Interviewer: Which surface of the target does the binder cover?

Designer: The target is CorC, a bacterial magnesium and cobalt efflux protein. The antibody Fv covers a strand, its neighbouring residues and the C-terminal tail. Every structure and change in binding here comes from computation, not measurement.

Interviewer: The target sequence is: MSSSSGEIEDEYDEEEDIDFRQLSRHTWTVRALASIEDFNDAFDTHFSDEEVDTIGGLVMQAFGHLPARGESIDIDGYQFKVAMADSRRIIQVHVKLPDDAPQPKLEE

The starting Fv is: VH: EVQLVESGGGLVQPGGSLRLSCVASGLTDDTLAMSWVRQAPGKGLEWVSAIVINVDKTYYSDSVKGRFTISRDSSMNTLYLQMDSLRVEDTAVYFCARELDLILRKNRLIPGPLDYWGQGTLVTVSS VL: QSVVTQPPSVSAAPGQKVTISCSGGSFGSGDYFVSWYQQLPGTAPKLLIYDNSKRPSGIPDRFSGSKSGTSATLDITGLQTGDEADYYCGTNGDGSGWSVFGGGTKLTVL

This is the structural model for those sequences.
Amino acid sequence: MSSSSGEIEDEYDEEEDIDFRQLSRHTWTVRALASIEDFNDAFDTHFSDEEVDTIGGLVMQAFGHLPARGESIDIDGYQFKVAMADSRRIIQVHVKLPDDAPQPKLEE
Amino acid sequence: EVQLVESGGGLVQPGGSLRLSCVASGLTDDTLAMSWVRQAPGKGLEWVSAIVINVDKTYYSDSVKGRFTISRDSSMNTLYLQMDSLRVEDTAVYFCARELDLILRKNRLIPGPLDYWGQGTLVTVSS
Amino acid sequence: QSVVTQPPSVSAAPGQKVTISCSGGSFGSGDYFVSWYQQLPGTAPKLLIYDNSKRPSGIPDRFSGSKSGTSATLDITGLQTGDEADYYCGTNGDGSGWSVFGGGTKLTVL
């Protein structure tokens, strides 16, 4: 087991580790492994993490099956579109915020 | 076709003021952030200031903090840099530029790269 | 650390490969993303590479970037006389900073 990965946050320089990237005023790229807790904190939302822990899990649960790339679903006014998936899981979604959604909270 | 055109440069004495403008055309409503970057004659690029448009949050390099103010006028699609208390060291070509995207990490915005640049306007501060 | 360091100049002959380095103490963190800009004489900078290694549309694949440890590199293969320019790396700043550039590298094509 790598000593650097076991003691501190991941140090890889890979795009897969970026949870939230803003593409436009209302559209974000969200990593499927992003935690629901982090999403709720960033976007001031209240999605439940009682049954699943990740955005990919949330979206998969809402579909009720493994969706293909390009499929979308609305959860509480947020449109989740599958941007990347493999044969077993969602990798990345594009999220369109409602027009009236609050902007992400930023530290001072 | 995205175009950024700076104006307002000129010759000014130390301690004086100048306001730069950057008129954007061809940009979509999806512009997230814009920056001012300067380049002194014969020197490298120095980031000066940025604005995140949707939240109207501003950032300044330590070299200009307290003297320069970035702002925008959405009705004119124009970015401004008000420069006060100018010094000889502020002599440079000033570029405006657009950030490609933004990353949000632990409630902090991380700027993307600058994918469009204007051609610059020259500010000369000389006694 | 927000200090970003580049060699002041590099040179190579047409058709050869050149590597331009960029060093930053914070580059080992996943929170820092390196971009590269080309500035031809008398012109504005142009984005060549972003997110450490990605090319914008229209940039030929003879330009490539990478980041490893505290170092990032820009590789230019098949060097052409038109590649003679200043090259800057840039990254996001620490703390209250937004952005920072390296000091620039002048490429001379012999």

Numbering is sequential along each chain, with H: for heavy, L: for light and no prefix for the target. What does the first step, H:N54D + H:L102F, do?

Designer: Predicted binding is reduced. In CDR-H2, H:Asp54 forms a salt bridge with Arg25, which the asparagine only grazed. In CDR-H3, H:Phe102 keeps the backbone hydrogen bond to Gln22 and adds side-chain contact. But the pose shifts and H:Val55 loses Gln103, which may outweigh those gains.

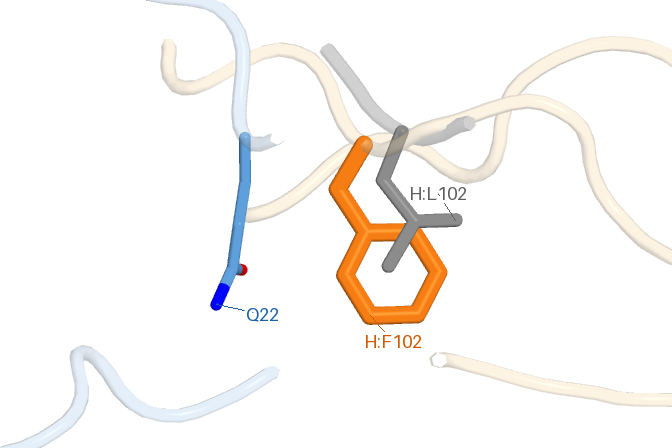
H:L102F beside Gln22, with the old side chain gray, the new one orange and target residues blue. Each close-up shows one of several predicted models, with close polar atoms joined by dashes; the discussion ignores those that don't recur across predictions.

Interviewer: What about H:L104M + H:L109D, both in CDR-H3?

Designer: Computed binding drops sharply, and no reliable pose emerges. H:Leu104 lay against Trp28 and Pro104, and H:Leu109 against Leu106. A charge beside that leucine could be costly, but the two mutations cannot be separated.

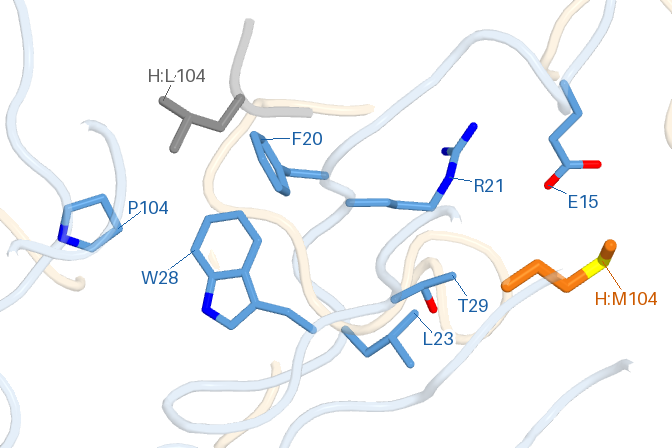
H:L104M overlaid on the earlier pose, near Phe20, Trp28 and Pro104.

Interviewer: And H:L100Y, in the same loop?

Designer: Predicted binding is unchanged. The leucine had no steady contact, while the tyrosine reaches Ile8, and H:Val55 picks up Leu106. Neither contact brings a clear benefit.

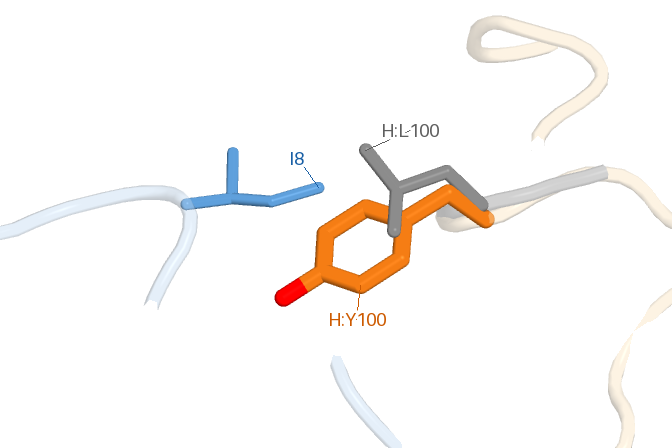
H:L100Y with Ile8, the old binder overlaid on the new pose.

Interviewer: How does H:L32P + L:F33I fare, in the first CDR of each chain?

Designer: It is about level by the score. H:Pro32 trades Gln22 and Ser24 for Leu23, and L:Ile33 touches Ile18 as the phenylalanine did. The pose shifts, with H:Leu104 gaining contact with Phe20 and H:Arg105 losing its bond to Asp17, so the changes may cancel.

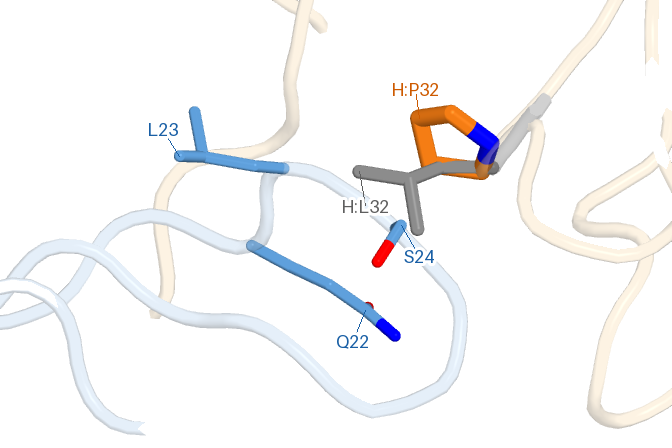
H:L32P near Gln22, Leu23 and Ser24, the old binder overlaid on the new pose.

Interviewer: What happens with H:K57R + H:D101G?

Designer: Predicted binding is improved, and this becomes the baseline. In CDR-H2, H:Lys57 hydrogen-bonded to the Glu107 backbone; the arginine bonds to the Leu106 backbone and rests against that residue. In CDR-H3, H:Gly101 replaces a salt bridge to Arg21 with a backbone hydrogen bond, and H:Asn54 gains a bond to Gln22. That salt bridge seems dispensable, though neither mutation can take sole credit.

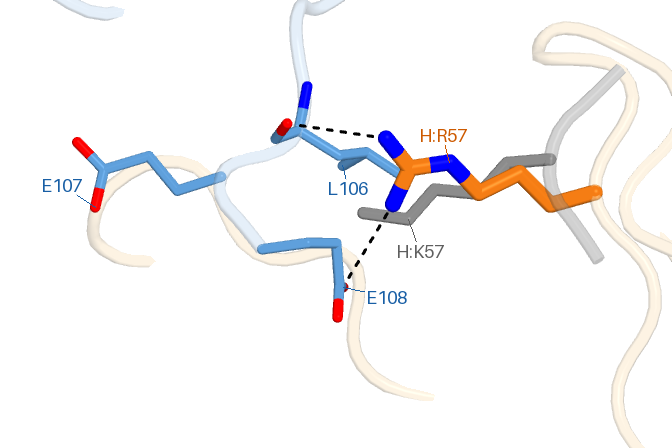
H:K57R alongside Leu106, Glu107 and Glu108.

Interviewer: Next is H:L32F + H:L100H.

Designer: Computed binding holds steady. H:Phe32 covers Gln22, Leu23 and Ser24 just as the leucine did, and H:His100 only brushes Arg21 and Leu23. The rings apparently add little.

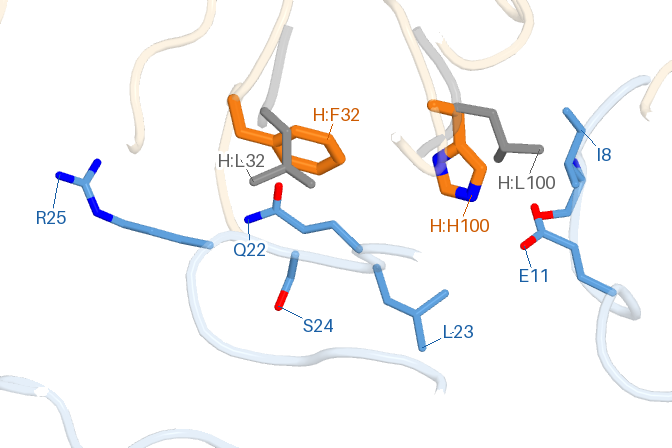
H:L32F + H:L100H with Gln22, Leu23 and Ser24, the old binder overlaid on the new pose.

Interviewer: What about H:L104Y?

Designer: It is predicted to boost binding and joins the baseline. The tyrosine keeps the backbone bond to Phe20 and the contacts with Trp28 and Pro104. It also lies against Phe20, Ala42, Lys105 and Leu106, and hydrogen-bonds to the Lys105 backbone. A large ring with a polar tip seems to suit this mostly hydrophobic pocket between strand and tail.

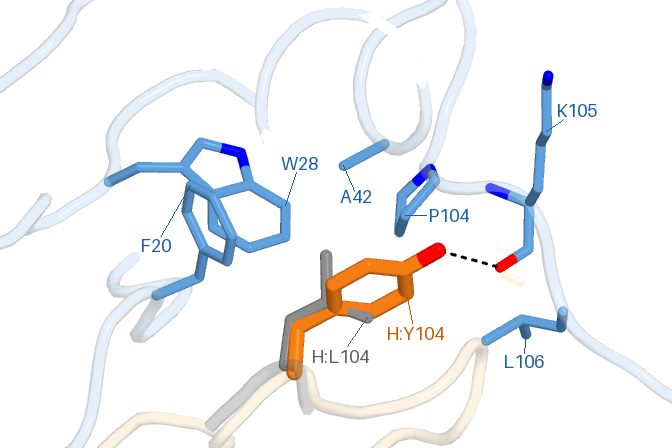
H:L104Y among Phe20, Trp28, Ala42, Pro104, Lys105 and Leu106.

Interviewer: And H:G101L + H:L102Y?

Designer: The pair is far inferior by the score. The backbone bond to Gln22 passes from H:102 to H:Leu101, and H:Tyr102 sits against Arg21. As the pose shifts, H:Leu32 abandons Gln22, Leu23 and Ser24. The added bulk probably pushes the loop out of register with the strand.

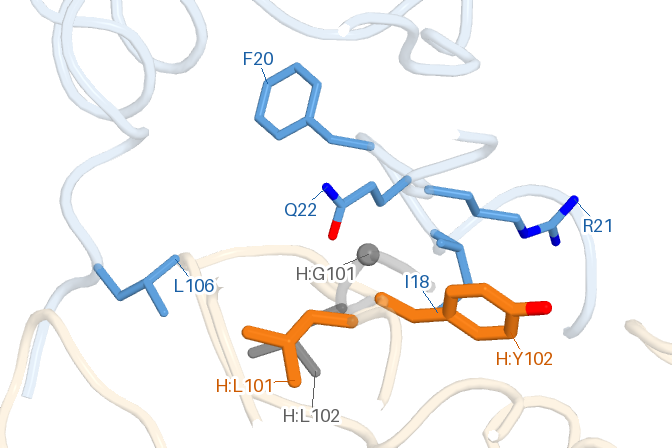
H:G101L + H:L102Y near Arg21 and Gln22, the old binder overlaid on the new pose.

Interviewer: How about H:R108W + L:D51Y, in CDR-H3 and CDR-L2?

Designer: Predicted binding is greatly reduced. L:Tyr51 touches Arg21 but cannot form the aspartate's salt bridge. H:Trp108 scarcely reaches Glu107, where the arginine rested, and the pose shifts. Both mutations remove a charge facing an opposite one, so either could be responsible.

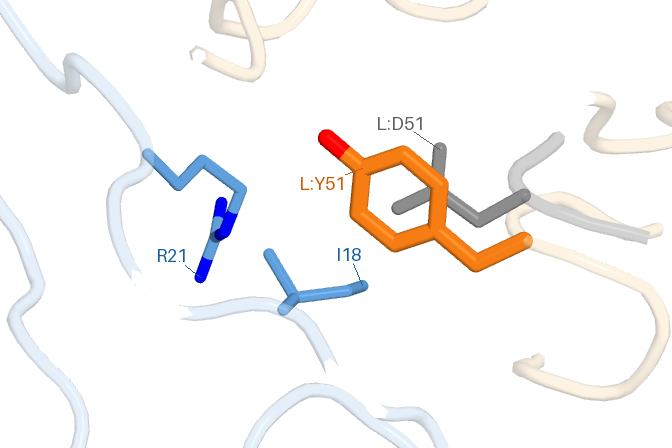
L:D51Y with Ile18 and Arg21.

Interviewer: What does H:N54F do?

Designer: Computed binding stays about the same. Hydrogen bonds to Gln22 and Gln103 give way to ring contacts with both and with Arg25. It looks like an even trade, so the baseline keeps its asparagine.

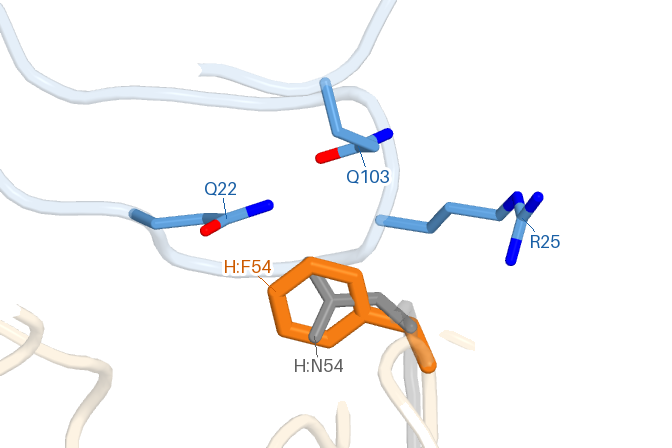
H:N54F beside Gln22, Arg25 and Gln103.

Interviewer: And H:Y104I + L:S53V?

Designer: Computed binding goes down steeply. H:Ile104 keeps the backbone bond to Phe20, but its side chain reaches only Trp28 and Leu106, and the Lys105 bond disappears. In CDR-L2, L:Val53 meets Glu15, where the serine had no steady partner. An underfilled pocket is the likelier cause.

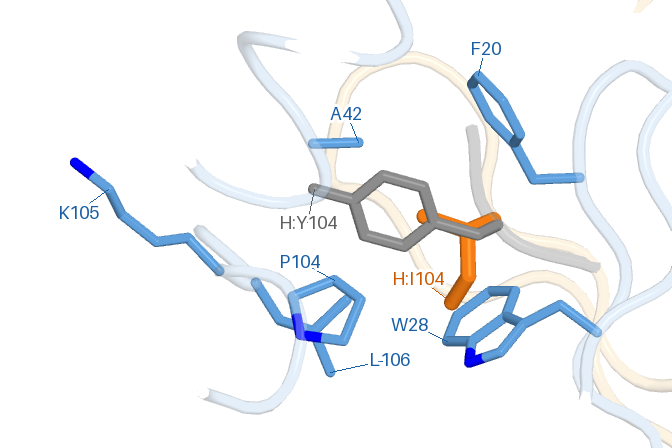
H:Y104I among Phe20, Trp28, Ala42, Pro104, Lys105 and Leu106.

Interviewer: What comes of H:D30Y + L:S53H?

Designer: Predicted binding is essentially unchanged. In CDR-H1, H:Tyr30 keeps Ser24 and exchanges Arg25 for Leu23, while L:His53 reaches Glu15. Both positions appear tolerant of these rings.

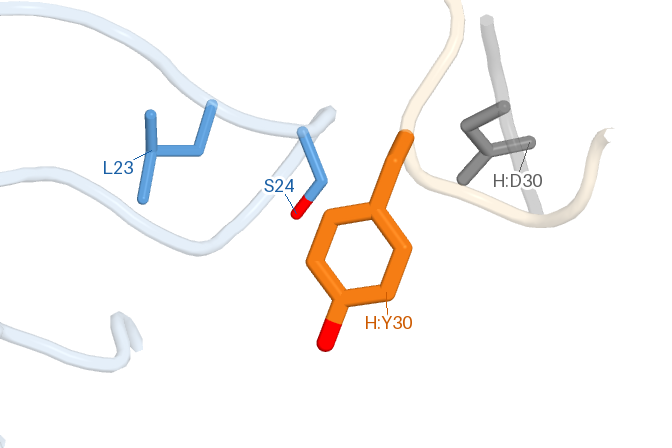
H:D30Y near Leu23 and Ser24, the old binder overlaid on the new pose.

Interviewer: Next, H:R57W + L:G30R.

Designer: This step is predicted to diminish binding. H:Trp57 leans on Glu108, whereas the arginine only skims the tail in the current baseline. In CDR-L1, L:Arg30 makes a salt bridge with Glu14, where the glycine had no steady contact. However, H:Asn54 loses both hydrogen bonds and H:Tyr104 loses side-chain contact with Lys105, which may cost more.

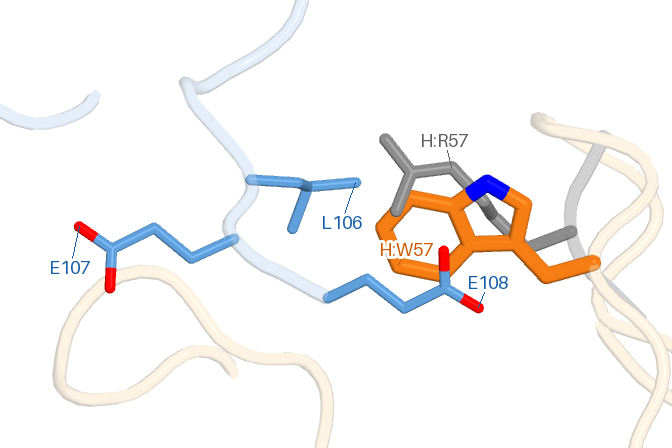
H:R57W alongside Leu106, Glu107 and Glu108.

Interviewer: How does H:I103T + H:Y104F compare?

Designer: It is much inferior by the score. H:Thr103 keeps the isoleucine's contacts with Ile18 and Arg21 and adds a hydrogen bond to Arg21. H:Phe104 gains a backbone bond to Asp19 but loses Ala42, Pro104 and Lys105, hydrogen bond included. That suggests the tyrosine's hydroxyl matters, though the less hydrophobic threonine may share the blame.

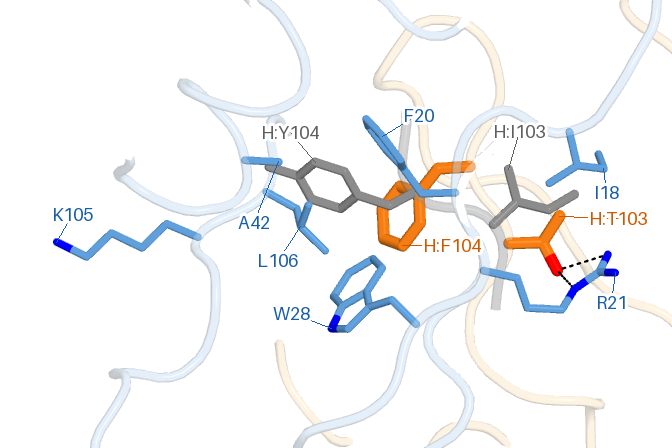
H:I103T + H:Y104F with Ile18, Phe20, Arg21, Trp28 and Lys105.

Interviewer: And H:L102S + L:G30Q?

Designer: Computed binding hardly moves, despite some lost contacts elsewhere. H:Ser102 retains the backbone bond to Gln22, which needs no leucine side chain. L:Gln30, like the glycine, finds no steady partner.

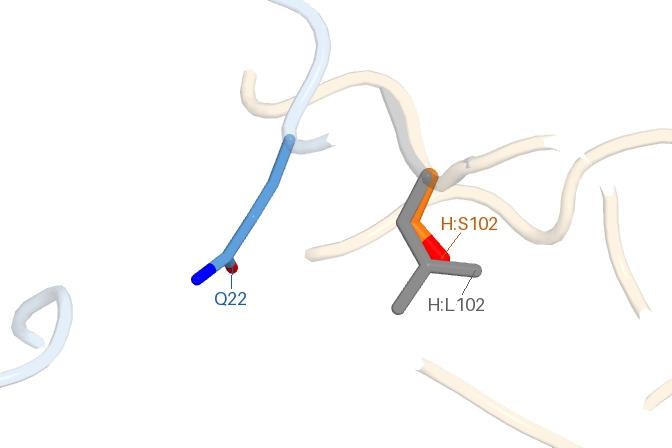
H:L102S beside Gln22.

Interviewer: What about H:N54F + H:L100Y?

Designer: Computed binding goes up, and both enter the baseline. H:Phe54 again swaps hydrogen bonds for contact with Gln22, Arg25 and Gln103. H:Tyr100 lies against Arg21 and Leu23, where the leucine made no steady contact. H:N54F alone was neutral on this baseline, so the tyrosine appears to tip the balance. It was itself neutral in the starting design, so it may depend on H:Phe54 or the intervening mutations.

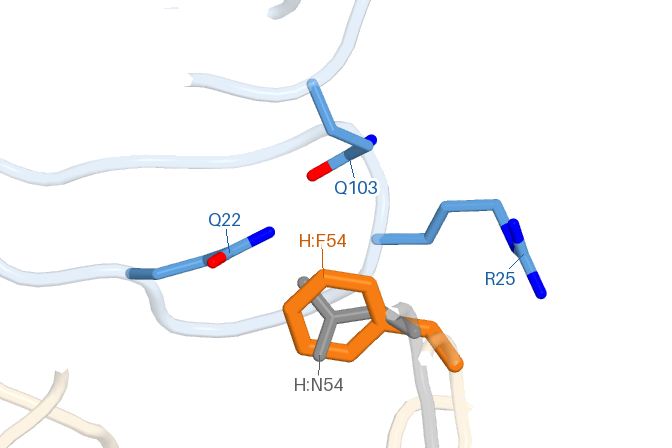
H:N54F with Gln22, Arg25 and Gln103.

Interviewer: Which design is best overall?

Designer: This one, carrying H:N54F + H:K57R + H:L100Y + H:D101G + H:L104Y. It is far superior to the start by the score, with a confidently predicted interface.

Its sequence is: VH: EVQLVESGGGLVQPGGSLRLSCVASGLTDDTLAMSWVRQAPGKGLEWVSAIVIFVDRTYYSDSVKGRFTISRDSSMNTLYLQMDSLRVEDTAVYFCAREYGLIYRKNRLIPGPLDYWGQGTLVTVSS VL: QSVVTQPPSVSAAPGQKVTISCSGGSFGSGDYFVSWYQQLPGTAPKLLIYDNSKRPSGIPDRFSGSKSGTSATLDITGLQTGDEADYYCGTNGDGSGWSVFGGGTKLTVL

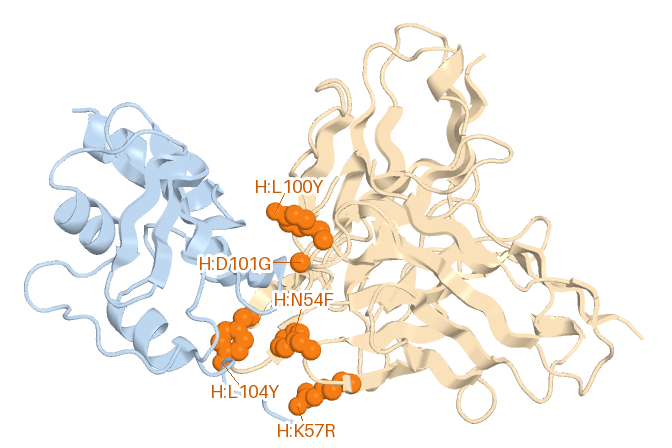
The final complex, with the target pale blue, the binder pale orange and side chains that differ from the start as orange spheres.

Interviewer: So what does this target want from a binder?

Designer: The predictions favor a CDR-H3 whose backbone pairs with Phe20, Gln22 and Glu107, anchored by H:Tyr104 filling the pocket at Trp28 and bonding to the Lys105 backbone. They favor aromatic rings at H:54 and H:100 together, spread over the strand, and a small residue at H:101. Hydrophobic H:Ile103 and H:Leu109 cover Ile18 and Leu106. Charges are best kept complementary, with H:Arg57 and H:Arg108 facing the acidic tail and L:Asp51 facing Arg21.

Although these mutations came in pairs, the predictions argue against shrinking H:Tyr104 or removing its hydroxyl, adding bulk at H:101 and H:102, and replacing those charges with aromatics. A new salt bridge is not enough when the established contacts suffer.